# Side-chain changes in an antibody Fv against a Pseudomonadota DNA-binding protein

The target is a DNA-binding protein from Pseudomonadota, possibly one domain of it: MHQQSTITPSSFPPLDQETRPTVSTAAAAYYLDRKMQTLHIWACKENGPVRPVRVHGRLAWPVAEIRRVLGVEG

The starting Fv, numbered sequentially along each chain: VH: EVQLVESGGGLVQPGGSLRLSCAASGFTISNDNMHWVRQAPGKGLEWVARIIPILNYPRYADSVKGRFTISADTSKNTAYLQMNSLRAEDTAVYYCSREKITTTKIDEVWGQGTLVTVSS VL: DIQMTQSPSSLSASVGDRVTITCRASQDIRSGVAWYQQKPGKAPKLLIYSTSTLASGVPSRFSGSRSGTDFTLTISSLQPEDFATYYCQQRFTLLRTFGQGTKVEIK

Computed backbone of the complex, before any changes:
């Protein structure tokens, strides 16, 4: 098991100001308070609380599902 | 049948500690949001804390930050509230609740509460 | 911090009355409001979430609405089992905040 050196929140808006319908793995990890590696494992094993979609081979994480998992409404 | 049962309430002196348990049956807590909500005698509801066990992601009301810790043990299907540095204003009935959020609806289950009295 | 200011603190009503309870958020929270019912000695029961969505098993006489930061719970025709205390709650952030409650009593 390896550690990632940082999760850097500097460029992501607060979740309540997020307007994109999907976000990168880095942004999703930030919102879910998880390491990116955890989300990569979820994508690979299809066993996480949020399921990504693939857009041109890249993972895209639905913001509506992130909000649902976190229990935020509005 | 889906149930939550709180336990661990009682009388404790100011500055003391107490751990509340919220045992779940009829469902597993791993994918649900677990909350503690308290109500002082004759007063309104006050949200205390929540945890999402699969994420181990706690949040706290400002009134309890640094004194209370919410946790979950999925192997025992139980959520906990560790309460330290208790004050008289922490006197309340403590409810736990489970918030299950699906794509179509939100379901909640509440326990019947456990009384915590902080008094010298 | 988001504050939820609920009014009135109490009201008296008769069976069959239309009852309206208001909750004001201290900032824009979009539709992120829930309403709870609590009877003496019982745990709260979720009535409405996301401003206007009825929880499972909640009668259609309950409804919720929003105008800006003002949220309203309406009981269209009060029934004997509706005498209770009602709370709004914001769910827009990772925290939760209840209003102070509104006690609905028999006139």
């Amino acid at each position: 098991m390896h550690q990632q050196s940082t999760i850097t929140p500097s460029s992501f808006p607060p979740l309540d100001q997020e307007t994109r319908p999907t976000v990168s793995t880095a942004a999703a990890a930030y919102y879910l308070d998880r390491k990116m590696q955890t989300l990569h494992i979820w994508a690979c094993k299809e066993n996480g609380p949020v399921r990504p979609v693939r857009v041109h081979g890249r993972l895209a994480w639905p913001v509506a599902e992130i909000r649902r998992v976190l229990g935020v409404e509005g | 049948e889906v149930q939550l049962v709180e336990s661990g309430g009682g009388l404790v002196q100011p500055g003391g500690s107490l751990r509340l348990s919220c045992a779940a049956s009829g469902f597993t807590i791993s994918n649900d949001n677990m909350h503690w909500v308290r109500q002082a005698p004759g007063k309104g509801l006050e949200w205390v804390a929540r945890i999402i066990p699969i994420l181990n992601y706690p949040r706290y009301a400002d009134s309890v930050k640094g004194r209370f810790t919410i946790s979950a043990d999925t192997s025992k299907n139980t959520a906990y509230l560790q309460m330290n540095s208790l004050r008289a204003e922490d006197t309340a009935v403590y409810y736990c609740s489970r918030e299950k959020i699906t794509t179509t609806k939100i379901d909640e289950v509440w326990g019947q509460g456990t009384l915590v009295t902080v008094s010298s | 911090d988001i504050q939820m200011t609920q009014s009135p603190s109490s009201l008296s009503a008769s069976v069959g009355d239309r009852v309206t309870i208001t909750c004001r958020a201290s900032q824009d929270i979009r539709s992120g409001v829930a309403w709870y019912q609590q009877k003496p000695g019982k745990a709260p029961k979720l009535l409405i979430y996301s401003t206007s969505t009825l929880a499972s098993g909640v009668p259609s006489r309950f409804s919720g609405s929003r105008s800006g930061t003002d949220f309203t719970l309406t009981i269209s025709s009060l029934q004997p089992e509706d005498f209770a205390t009602y709370y709004c709650q914001q769910r827009f952030t990772l925290l939760r905040t209840f209003g102070q409650g509104t006690k609905v009593e028999i006139k």

All structures and outcomes here are computed predictions, not experimental measurements.

Variant 1 is heavy-chain I52->T + E99->Y + I101->T + light-chain R30->K. Originally, I52 (CDR-H2) rests on target L70; in CDR-H3, E99 grazes target G71 and I101 meets target R68 and G71. R30 (CDR-L1) hydrogen-bonds to the target's D16 backbone and lies near target R67. The predicted outcome is a gain in binding, making this the current lead. Y99 now lies against target G71 and hydrogen-bonds to target E73, while the other three positions lose contacts. Replacing an acid near target E73 and easing repulsion with target R67 may both help, but neither is isolated.

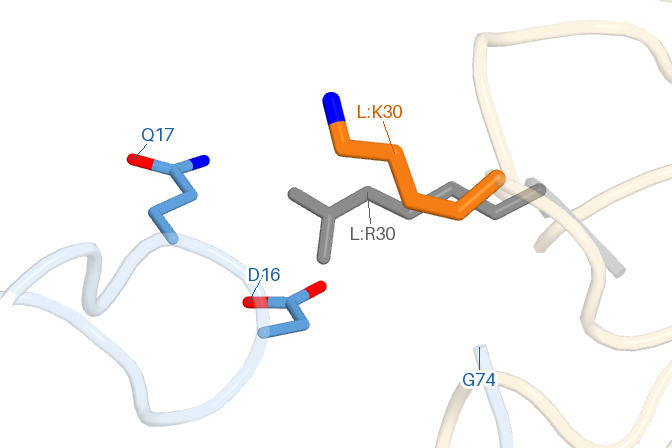
Light-chain R30->K beside target D16, Q17 and G74, with the old side chain gray, the new one orange and the target blue. Only one of the repeated predictions is pictured each time, with dashes for its possible hydrogen bonds; some don't hold up in repeat predictions, and the text doesn't count them.

Variant 2 is heavy-chain Y57->W, in CDR-H2. The tyrosine contacts target L32, D33 and L70 and hydrogen-bonds to the target's Y31 backbone. The prediction classes the change as strongly affinity-reducing. Tryptophan keeps the packing but loses the hydrogen bond, and heavy-chain L55 no longer rests on target R34. The larger ring probably crowds this loop.

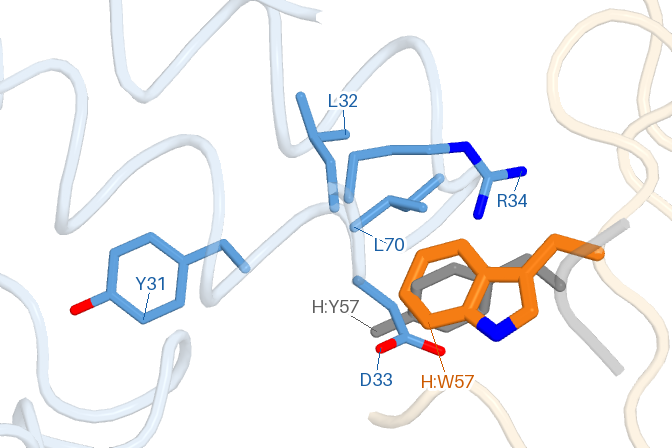
Heavy-chain Y57->W with target Y31, L32, D33, R34 and L70.

Variant 3 is heavy-chain R50->D + light-chain S31->E + G32->S + R91->T. R50 (CDR-H2) hydrogen-bonds to the target's L70 backbone, S31 and G32 (CDR-L1) skim the target's C-terminus, and R91 (CDR-L3) forms a salt bridge and a backbone hydrogen bond with target E73. In this binder, the changes sharply reduce predicted binding. No reliable complex emerges. Trading two arginines away while adding two acids probably suits the acidic C-terminus poorly.

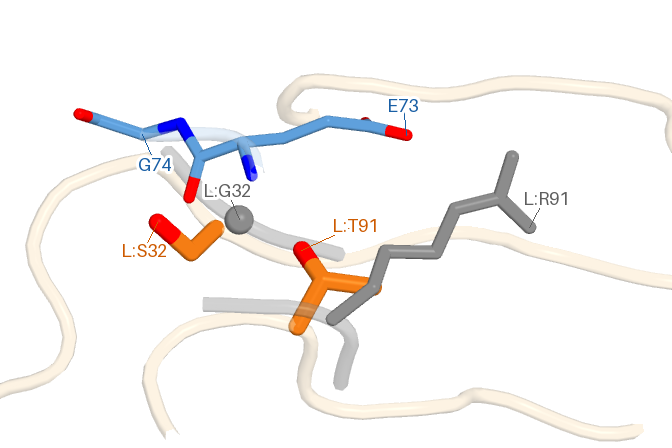
Light-chain R91->T + G32->S, overlaid on the earlier design's pose, with target E73 and G74.

Variant 4 is heavy-chain N33->W + L55->Y + T101->W. N33 (CDR-H1) hydrogen-bonds to the target's V69 backbone, L55 (CDR-H2) lies against target R34 and W42, and T101 meets target R68. The computed outcome is a large loss of binding. Both tryptophans add contacts, but Y55 loses target W42 and the backbone hydrogen bond to target R34. Three large rings may be more than the site accommodates.

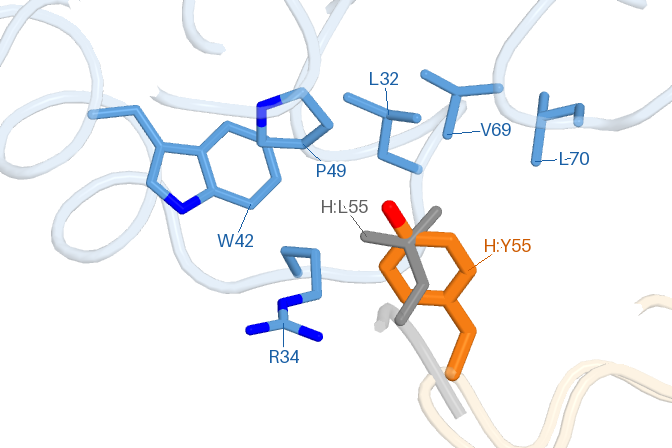
Heavy-chain L55->Y with target L32, R34, W42, P49, V69 and L70.

Variant 5 is heavy-chain Y99->E + T101->I + light-chain L54->R, restoring two starting residues. Y99 contacts target G71 and E73, T101 meets target R68, and L54 (CDR-L2) has no lasting contact. The variant is predicted to be strongly affinity-reducing. I101 gains a backbone hydrogen bond to target R68, but both E99 and heavy-chain I106 lose target E73. R54 stays uninvolved, so the CDR-H3 pair is the likelier cause.

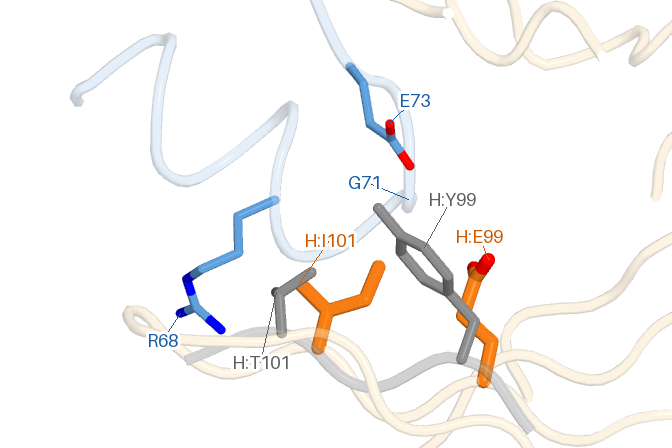
Heavy-chain T101->I + Y99->E with target R68, G71 and E73.

Variant 6 is heavy-chain N56->D, at a CDR-H2 position that only brushes target R34. The change leaves predicted binding essentially unaltered and is not kept. Aspartate stays just as marginal and forms no salt bridge. An opposite charge apparently offers little unless it is positioned to pair.

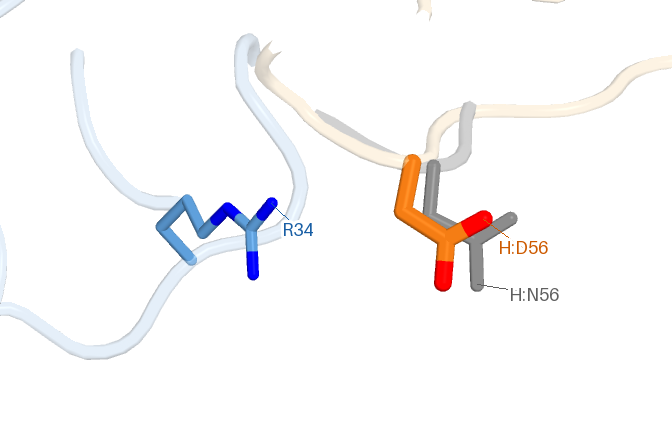
Heavy-chain N56->D with target R34.

Variant 7 is heavy-chain L55->F + light-chain Y49->N + S50->T + F92->W. L55 contacts target R34 and W42, framework Y49 grazes target E73, and S50 (CDR-L2) hydrogen-bonds to it. F92 (CDR-L3) lies against target D16, R67 and G74. The predicted outcome is a loss of binding. F55 extends to target L32, P49, V69 and L70, and T50 keeps its bonds. However, W92 loses a backbone hydrogen bond to target R67, and light-chain L94 leaves target L70. Added bulk may displace neighbours, though the contacts single out no cause.

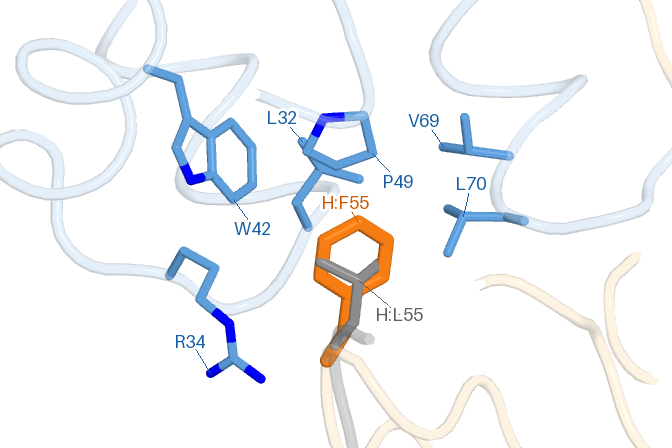
Heavy-chain L55->F with target L32, R34, W42, P49, V69 and L70.

Variant 8 is heavy-chain N33->Q + light-chain S31->A + S50->G + F92->N. N33 bonds to the target's V69 backbone, S31 skims target G74, S50 bonds to target E73, and F92 spans target D16, R67 and G74. The prediction classes the set as affinity-reducing. Q33 and N92 find new hydrogen bonds to the target backbone, but G50 loses its bonds to target E73 and N92 leaves target D16. Those losses plausibly outweigh the additions.

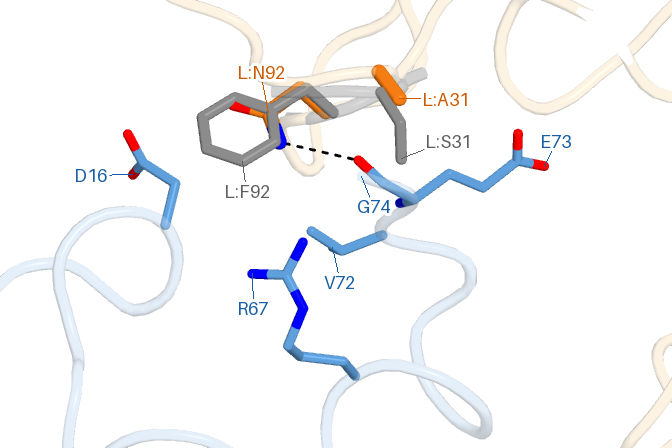
Light-chain F92->N + S31->A with target D16, R67, V72, E73 and G74.

Variant 9 is heavy-chain Y57->E, replacing the ring that contacts target Y31, L32, D33 and L70. In this binder, the change reduces predicted binding. Glutamate only grazes target D33, and heavy-chain L55 loses its packing against target R34 and W42. An acid beside the target's aspartate probably repels it and unsettles the loop.

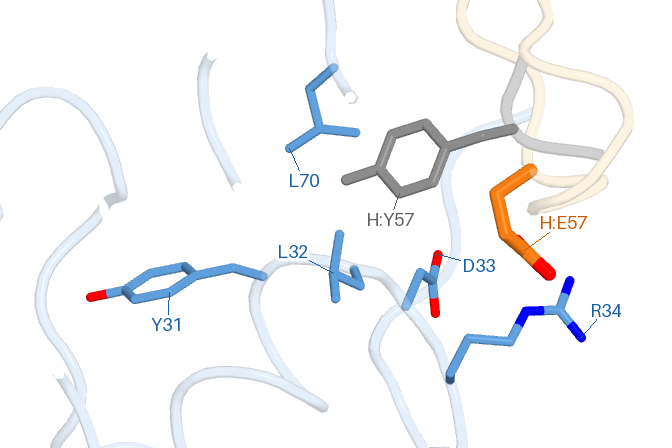
Heavy-chain Y57->E with target Y31, L32, D33, R34 and L70.

Variant 10 is heavy-chain T52->W + N56->R + light-chain R91->Q. T52 lightly contacts target V69 and L70, N56 brushes target R34, and R91 pairs with target E73. The computed outcome is a large loss of binding. The model cannot place the binder reliably. Crowding at position 52, repulsion from target R34 and removal of the salt bridge are all possible causes.

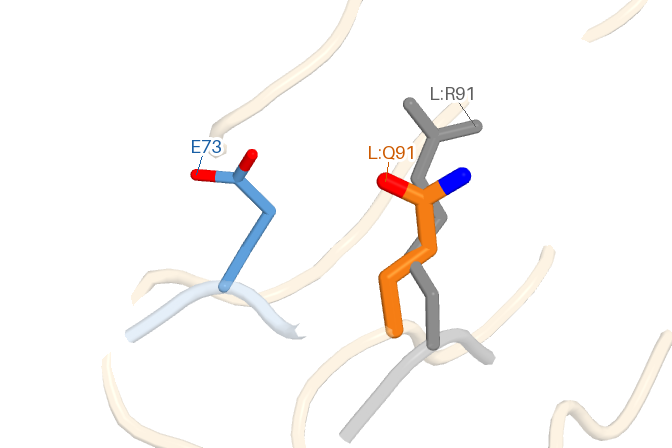
Light-chain R91->Q with target E73.

Variant 11 is heavy-chain N33->V, removing the amide that bonds to the target's V69 backbone. The change is predicted to be affinity-neutral and is not kept. Valine sits loosely by target V69, L70 and G71, so this hydrogen bond appears dispensable.

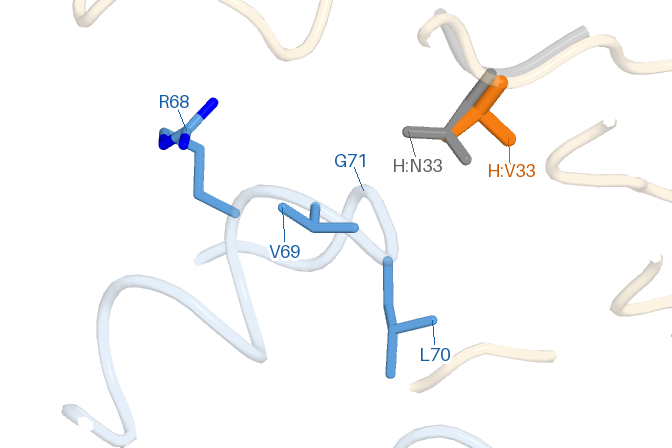
Heavy-chain N33->V with target R68, V69, L70 and G71.

Variant 12 is heavy-chain I54->G + Y57->E + light-chain R91->I + L94->I. I54 (CDR-H2) grazes target R34 and P49, Y57 covers target L32, D33 and L70, R91 pairs with target E73, and L94 (CDR-L3) rests on target L70 and V72. Together the changes greatly reduce predicted binding. No dependable arrangement is found. Y57->E is already unfavorable alone, and losing the salt bridge probably compounds it.

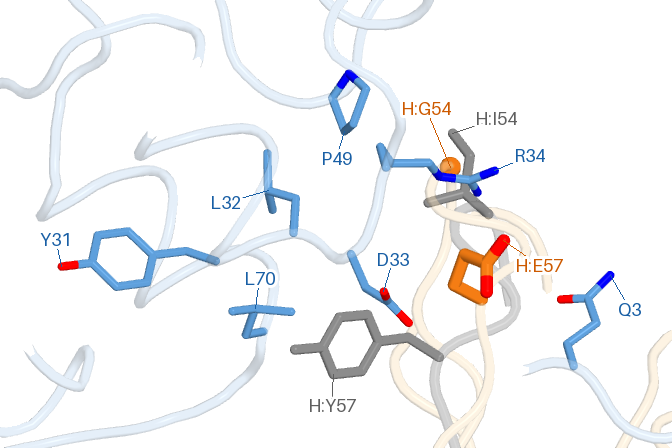
Heavy-chain Y57->E + I54->G with target Q3, Y31, L32, D33, R34, P49 and L70.

Variant 13 is heavy-chain I54->H + Y99->F + light-chain R96->N. I54 skims target P49, Y99 hydrogen-bonds to target E73, and R96 (CDR-L3) bonds to the target's G71 backbone. The predicted outcome is a loss of binding. H54 settles against target P49, but F99 and N96 disengage. Target E73 trades light-chain S50 and heavy-chain I106 for heavy-chain T101 and T102, suggesting that the target's tail shifts into a less favorable position.

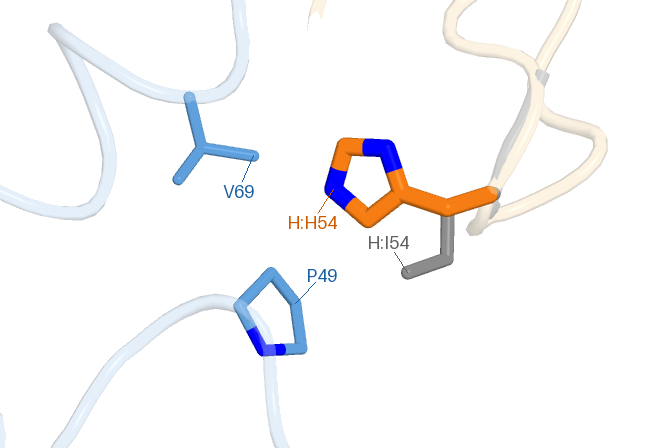
Heavy-chain I54->H with target P49 and V69.

Variant 14 is heavy-chain N56->G + Y99->E + T101->I. N56 brushes target R34, Y99 contacts target G71 and E73, and T101 meets target R68. The prediction classes the set as strongly affinity-reducing. G56 remains marginal, and E99 and heavy-chain I106 again lose target E73. The match with variant 5 implicates the shared pair, probably through the acid near target E73, though the two changes are never separated.

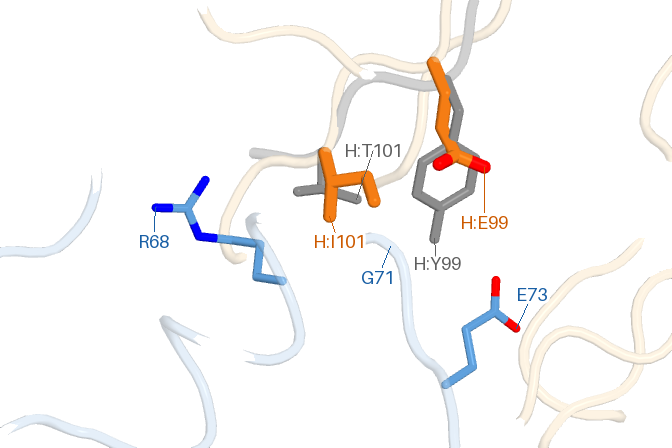
Heavy-chain T101->I + Y99->E with target R68, G71 and E73.

Variant 15 is light-chain F92->V. The phenylalanine lies against target D16, R67 and G74, with a backbone hydrogen bond to R67. In this binder, the change boosts predicted binding, and it becomes the current lead. Valine keeps only target D16, while heavy-chain Y57 and Y99 lose their hydrogen bonds. The contacts do not explain the gain; a compact nonpolar side chain may simply fit with less strain.

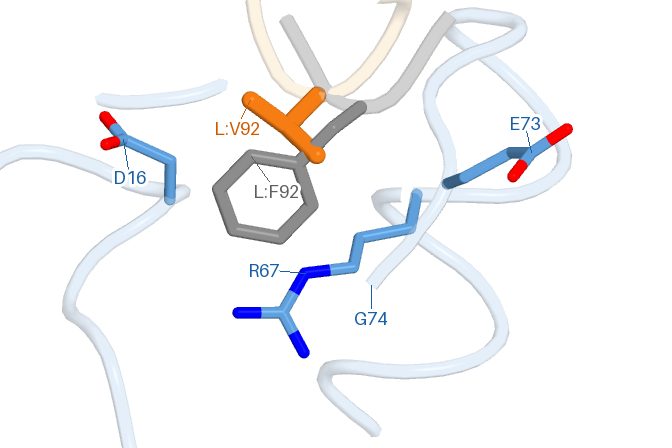
Light-chain F92->V with target D16, R67, E73 and G74.

Variant 16 is heavy-chain N33->D + R50->L + Y99->T. N33 and R50 bond to the backbone of target V69 and L70, respectively, and Y99 rests on target G71. The computed outcome is a large loss of binding. The complex can no longer be modelled with confidence. Losing a hydrogen-bond donor and a ring, while adding an acid facing backbone carbonyls, probably undermines recognition of this stretch.

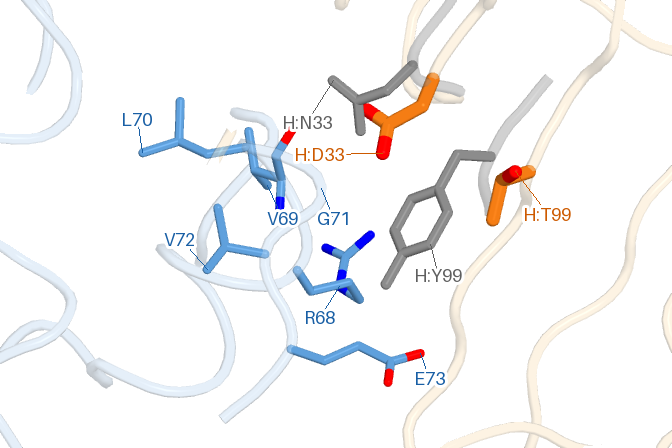
Heavy-chain N33->D + Y99->T with target R68, V69, L70, G71, V72 and E73.

Variant 17 is heavy-chain P53->V + Y57->L + light-chain S31->Y. P53 (CDR-H2) makes no lasting contact, Y57 now meets target D33 and L70, and S31 grazes target E73. The set is predicted to be affinity-enhancing and becomes the current lead. L57 keeps target D33, V53 stays clear, and light-chain Y31 remains marginal. Heavy-chain R59 gains a salt bridge to target D33, and heavy-chain Y99 regains its bond to target E73. The smaller leucine may make room for R59, though no change is isolated.

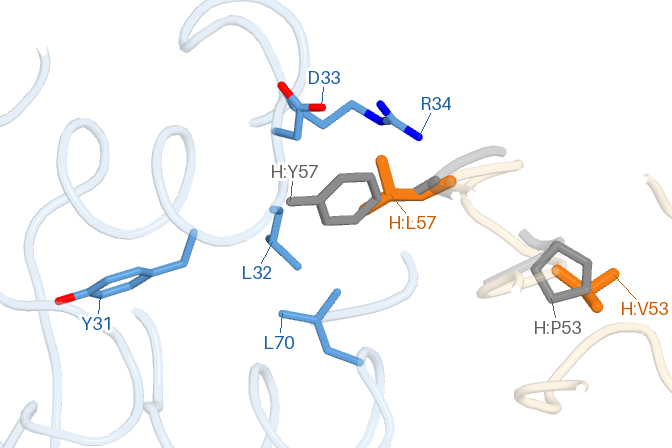
Heavy-chain Y57->L + P53->V with target Y31, L32, D33, R34 and L70.

The best design carries the changes of variants 1, 15 and 17, and its predicted binding far exceeds that of the starting Fv: VH: EVQLVESGGGLVQPGGSLRLSCAASGFTISNDNMHWVRQAPGKGLEWVARITVILNLPRYADSVKGRFTISADTSKNTAYLQMNSLRAEDTAVYYCSRYKTTTTKIDEVWGQGTLVTVSS VL: DIQMTQSPSSLSASVGDRVTITCRASQDIKYGVAWYQQKPGKAPKLLIYSTSTLASGVPSRFSGSRSGTDFTLTISSLQPEDFATYYCQQRVTLLRTFGQGTKVEIK

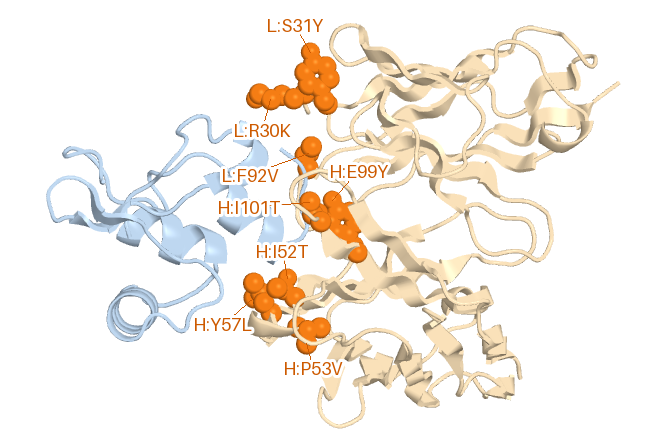
The whole final complex, with the target pale blue, the binder pale orange and side chains that differ from the start as orange spheres.

The predictions favor a binder that holds the target's C-terminal stretch, V69 to E73. Target E73 is best served by positive charge at light-chain R91 and hydroxyls at light-chain S50 and heavy-chain Y99. Heavy-chain R50 and light-chain R96 donate hydrogen bonds to the target backbone, and nonpolar light-chain L94 covers target L70 and V72. Every variant replacing R91, R50 or Y99 fares worse, although always alongside other changes.

At the flanks, the predictions favor modest aliphatic side chains: heavy-chain L55 against target R34 and W42, heavy-chain L57 beside the salt bridge from heavy-chain R59 to target D33, and light-chain V92 against target D16. Heavy-chain positions 33 and 56 tolerate valine and aspartate, respectively. The predictions argue against acids near target D33 or E73, against tryptophan at heavy-chain 57, and against adding bulk merely to make more contacts.